# Side-chain changes in a minibinder for excinuclease ABC subunit C

The starting design is an 81-residue helical minibinder that lays its second helix across excinuclease ABC subunit C from Paenibacillus, with its first and third helices adding contacts.

Target sequence: MTNERIELQLRTLPAAPGVYLMKDAAGGVIYVGKSKNLQQRVRSYFHVSRHRSKKVERLAHNGKDLEIRRTDTEFEALMLECRLIQELKPIYNKKMKSPLGYVYLAICDTDGIWDLEVADVPDAPGTRQVYGPYSASRYAVEAAVQSVREALRIACSRPRSAPIGFPCLNHSLGLCLGACLGGEAVERNNRMMDRFTALLDGSDSSLREELERRMRDASERFDFEAAAKLRDALHAIDLFARQEEIAGFIEQNENFVVVERLSERETKWFILKRNTILYSEKVELLGESSQASMSLEMAEQTVVYLSQSSFLTGKPTRDEIDEARIIYRYLQSSDCRYAQIPQAWIDALDKARIAQLIEEIL

Starting binder: DDDDDEEELEQIVKVILRHAMDEDDDMTSNDVEFMMWLNAGDVDEERMDRILSFMLDVLWNNGGGLSDEAIDALVDAFFSS

All structures and shifts in binding here come from computer modelling of the interface, not from experiment.

On helix 2, the binder's Phe34 and Met35 rest against target Tyr45. Just before that helix, an acidic loop brings Asp25 and Asp26 to target Arg41. Each design changes the incumbent, meaning the best binder so far.

## Design 1: L38F

What happens when Leu38, on helix 2, becomes aromatic?

Result: The modelled interface improves greatly, and this design becomes the incumbent. Leu38 lay against target Leu59; in a shifted pose, Phe38 meets target Tyr45 and Phe46. A broad ring probably fills this aromatic surface better. Binder Met35 also gains contact with target Ser44.

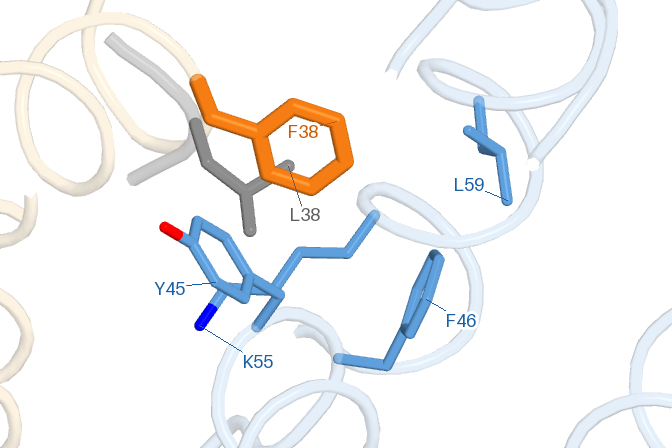
L38F near target Tyr45, Phe46 and Leu59, with the old side chain gray, the new one orange and target residues blue. Each close-up shows one of several predicted models, with close polar atoms joined by dashes; the text counts only contacts that most of the models share.

## Design 2: D4R and M27E

How do arginine in helix 1 and glutamate in the loop fare together?

Result: The pair is computed to be strongly unfavorable. Binder Asp4 only grazed target Arg50, while Met27 packed against target Arg41. The variant cannot be placed reliably, so lost packing and repulsion between arginines remain guesses.

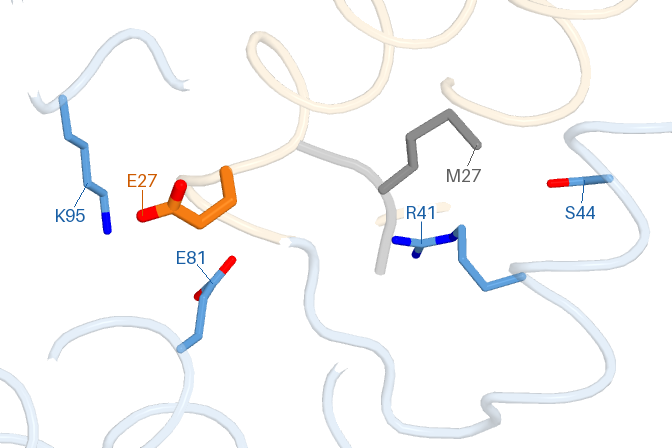
M27E with target Arg41, Ser44, Glu81 and Lys95.

## Design 3: D26W

What does tryptophan do in place of the loop's Asp26?

Result: It is a far poorer predicted binder, with no dependable pose. Asp26 formed salt bridges with target Lys34 and Arg41 and hydrogen bonds to Ser35 and the Lys36 backbone. A bulky, neutral ring presumably cannot replace that compact carboxylate.

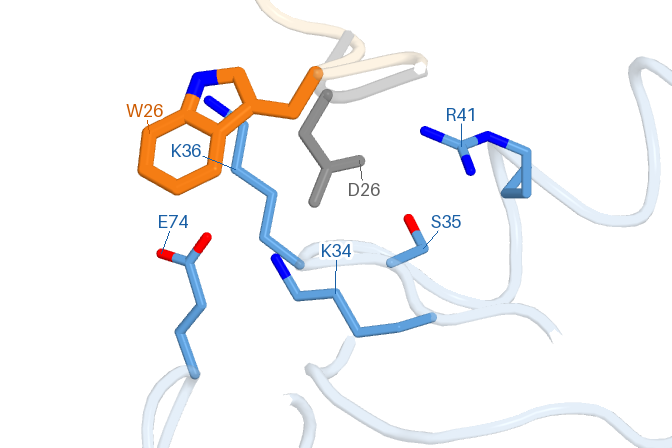
D26W among target Lys34, Ser35, Lys36 and Arg41.

## Design 4: E7Q and D26T

What follows from neutralizing one acid in helix 1 and another in the loop?

Result: This design underperforms in silico. Binder Thr26 has just a backbone hydrogen bond to target Lys34, although Asp25 takes over contacts with target Ser35 and Lys36. Glu7 only brushed target Arg50, so the missing Asp26 salt bridges are the likelier cause.

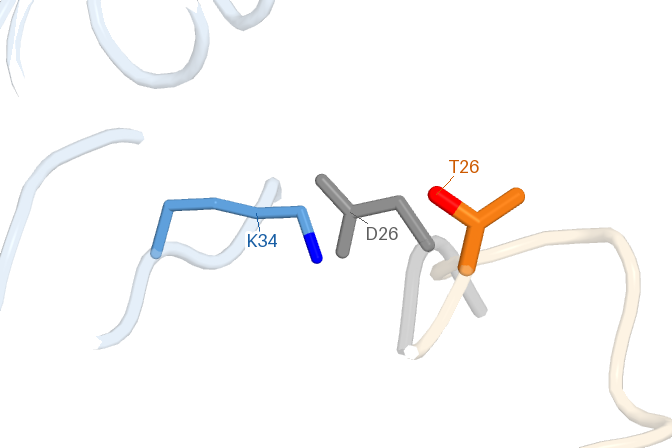
D26T beside target Lys34.

## Design 5: I16T and D24A

How does the binder respond to threonine in helix 1 and alanine in the loop?

Result: The combination is predicted to be beneficial and becomes the incumbent. Thr16 newly grazes target Val48, and Ala24 gives up a marginal contact with target Lys36. Nearby, binder Glu23 pairs with target Arg41 as Asp25 switches to Lys36, and binder Asn39 hydrogen-bonds to the target's Tyr45 backbone. The gain may be indirect, and neither change can claim it alone.

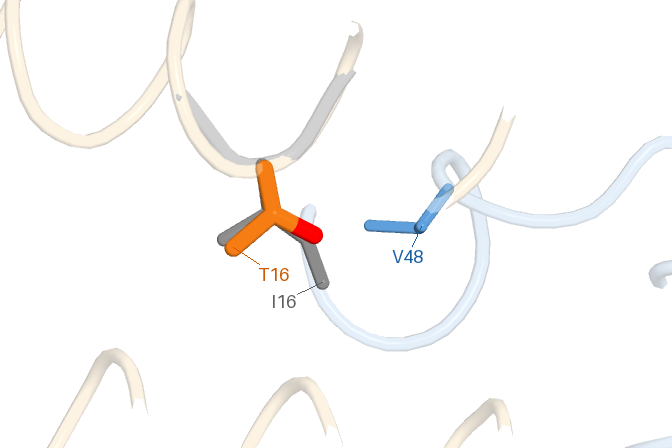
I16T beside target Val48.

## Design 6: L56G

What is the effect of removing the Leu56 side chain from helix 3?

Result: The change is predicted to be neutral, and the incumbent stays. Neither residue holds a lasting contact with the target, which may explain why even helix-weakening glycine is tolerated.

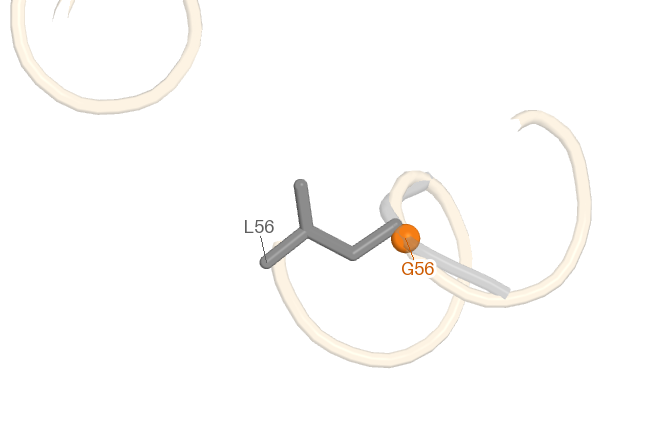
L56G, with no target residue near enough to draw.

## Design 7: A40Q

What does glutamine do in the loop after helix 2?

Result: Predicted binding is essentially unchanged, so the change is not kept. Binder Ala40 had slight contact with target Lys55, and the longer, polar Gln40 finds no regular partner.

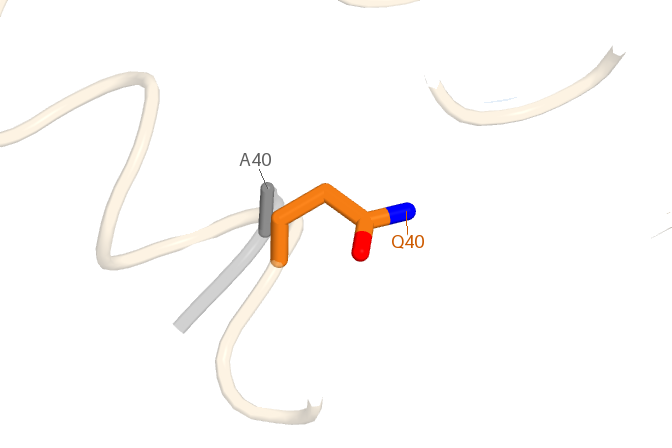
A40Q, with no target residue within drawing range.

## Design 8: M35W and D57W

How do tryptophans in helices 2 and 3 fare?

Result: The modelled interface deteriorates sharply. Binder Met35 touched target Ser44, Tyr45 and Val48, whereas Trp35 retains only Tyr45. The pose shifts, parting binder Val15 from Val48 and breaking Asn39's hydrogen bonds. Trp57 loses a faint contact with target Tyr139. A rigid ring at 35 may fit poorly, though neither change is tested separately.

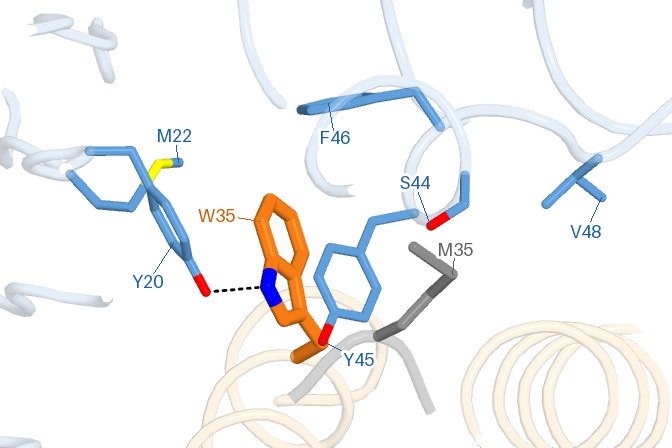
M35W near target Ser44, Tyr45 and Val48.

## Design 9: F38V

What happens with valine at binder position 38?

Result: This design underperforms badly in silico. Val38 no longer reaches target Tyr45 or Phe46, and in the shifted pose binder Met35 leaves target Val48. Phenylalanine thus beats both leucine and valine, suggesting that greasiness is insufficient without reach and a broad face.

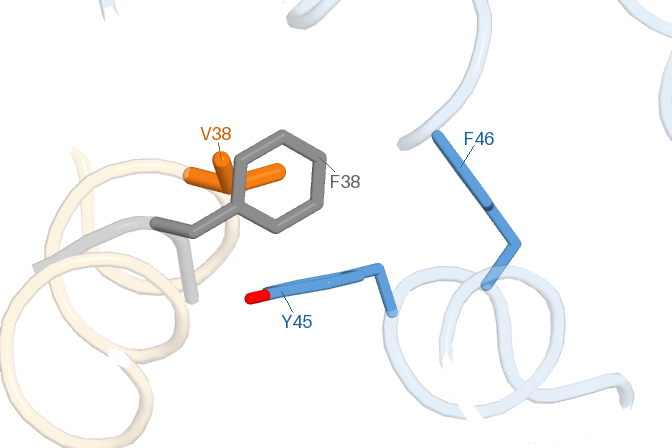
F38V beside target Tyr45 and Phe46.

## Design 10: N30D and M35N

What comes of putting aspartate and asparagine into helix 2?

Result: The changes are predicted to be highly deleterious. The binder adopts a different pose: position 30 leaves target Tyr31 and Lys97 for salt bridges with Arg242, Arg325 and Arg329, while position 35 leaves the Tyr45 patch for target Ala136 and Ser137. These polar contacts apparently cannot make up for the original packing.

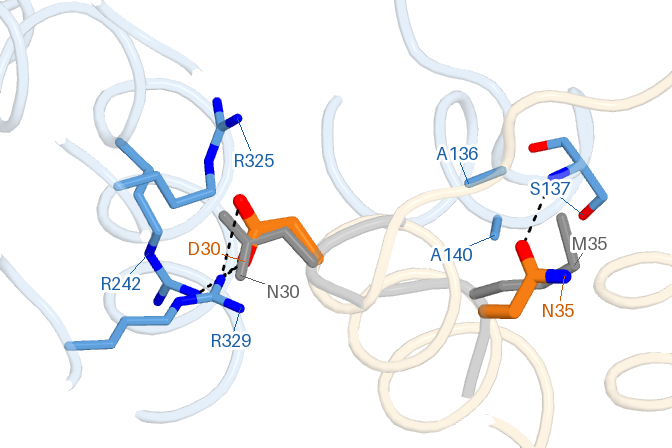
N30D and M35N with target Ala136, Ser137, Arg242, Arg325 and Arg329.

## Design 11: E7D and M35K

How does a shorter acid in helix 1 combine with lysine in helix 2?

Result: Together they are computed to be very unfavorable, leaving the pose uncertain. In this incumbent, binder Glu7 pairs with target Arg50 and Met35 lies against target Tyr45 and Val48. Burying a charge there is plausibly costly, but shortening Glu7 may contribute.

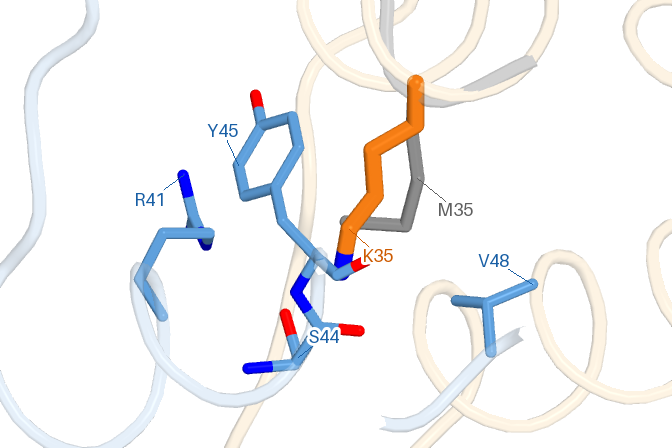
M35K near target Arg41, Ser44, Tyr45 and Val48.

## Design 12: E33R and E45Q

What happens when glutamates in helices 2 and 3 become arginine and glutamine?

Result: The design is a much poorer predicted binder, without a trustworthy pose. Binder Glu33 leaned on target Met96, while Glu45 had no persistent partner. Losing negative charge could hurt against this basic surface, but the contacts do not explain the drop.

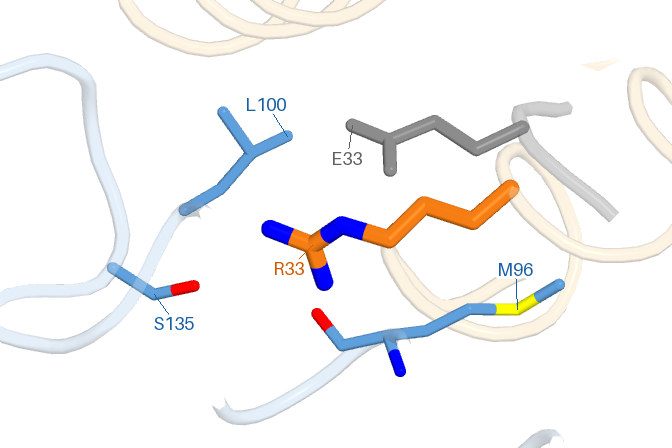
E33R near target Met96, Leu100 and Ser135.

## Design 13: F34L and F38I

What if both phenylalanines of helix 2 become aliphatic?

Result: The modelled interface deteriorates severely, and no clear pose emerges. Binder Phe34 nestled among target Met22, Tyr31, Tyr45, Tyr92 and Met96, with Phe38 against Tyr45 and Phe46. The smaller replacements probably underfill this region, though their separate costs are unknown.

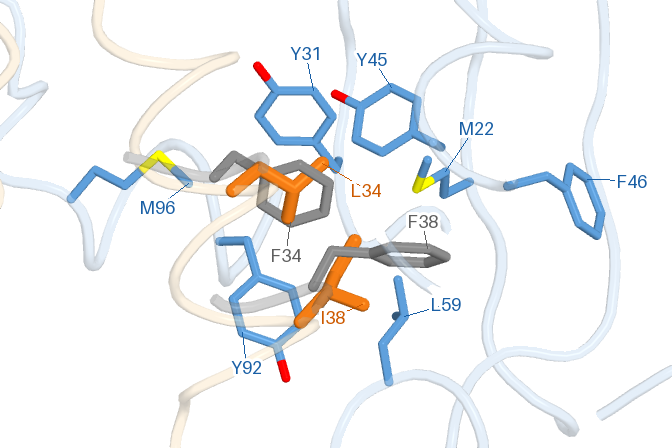
F34L and F38I among target Met22, Tyr31, Tyr45, Phe46 and Tyr92.

## Design 14: I12V and G41P

How do valine in helix 1 and proline after helix 2 fare?

Result: This design outperforms the incumbent in silico and replaces it. Position 12 moves from target Val48 to His51, and Pro41 touches target Val56 where glycine had no steady contact. As the pose shifts, binder Glu8, Gln11 and Val15 gain packing on target Ser53, His51 and His47, respectively. This seems to outweigh lost hydrogen bonds from binder Glu8 and Trp37. Proline may also stiffen the loop, but the credit cannot be divided.

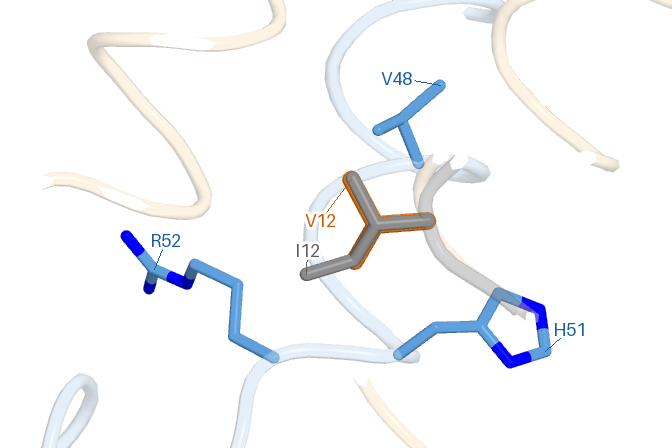
I12V near target Val48, His51 and Arg52.

## Design 15: E23D and N61F

What follows from shortening Glu23 in helix 1 and adding phenylalanine to helix 3?

Result: The pair is computed to be unfavorable. Binder Asp23 keeps the salt bridge to target Arg41 but loses glutamate's packing on Gln40 and hydrogen bond to Ser44, suggesting that length matters. Position 61 stays clear of the target, though an indirect effect is possible.

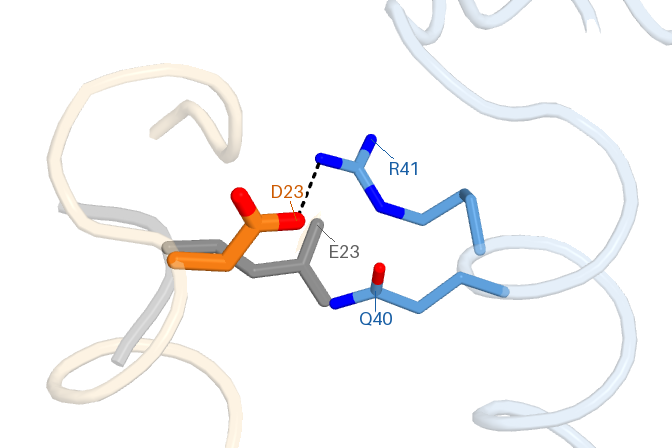
E23D beside target Gln40 and Arg41.

## Design 16: L52Y and N61F

How do tyrosine and phenylalanine together affect helix 3?

Result: They are predicted to be strongly deleterious, and the pose is unresolved. Neither binder Leu52 nor Asn61 engaged the target consistently, so contacts offer no explanation. The rings might disturb the binder's own fold.

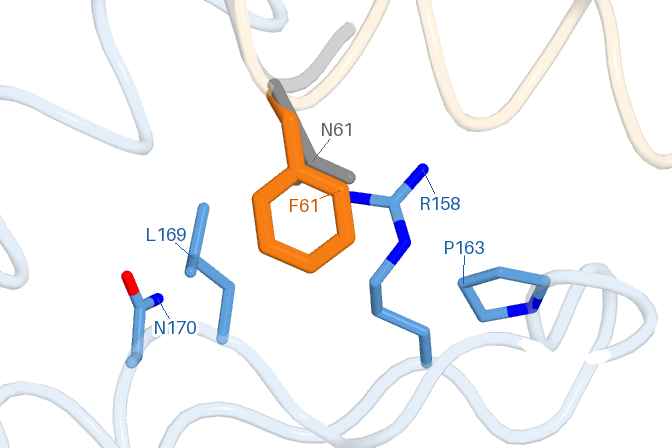
N61F with target Arg158, Pro163, Leu169 and Asn170.

## The final binder

Design 14 is the best overall, carrying L38F, I16T, D24A, I12V and G41P. It is a far better predicted binder than the start, and its interface is modelled with confidence.

Final sequence: DDDDDEEELEQVVKVTLRHAMDEADDMTSNDVEFMMWFNAPDVDEERMDRILSFMLDVLWNNGGGLSDEAIDALVDAFFSS

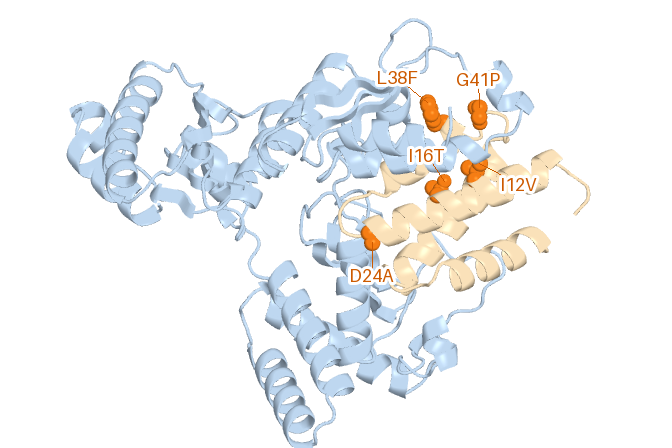
The final complex, with the target pale blue, the binder pale orange and side chains that differ from the start as orange spheres.

## What this target wants

The predictions favor a hydrophobic face on binder helix 2. Phe34 and Met35 cover the region around target Tyr45, and position 38 does best with phenylalanine, which in the final pose lies against target Met22.

Beside that face, they favor acids: compact Asp26 for target Lys34 and Arg41, Asp25 for Lys36, and Asp31 and probably the longer Glu23 for Arg41. At the edges, binder Val12 and Val15 suit target His51, and Pro41 suits target Val56.

The predictions argue against shrinking position 38 or giving up the carboxylate at 26. With less certainty, since these changes come in pairs, they also disfavor replacing Met35 with bulky, polar or charged residues, reversing the charge at 33, and adding aromatic rings to helix 3.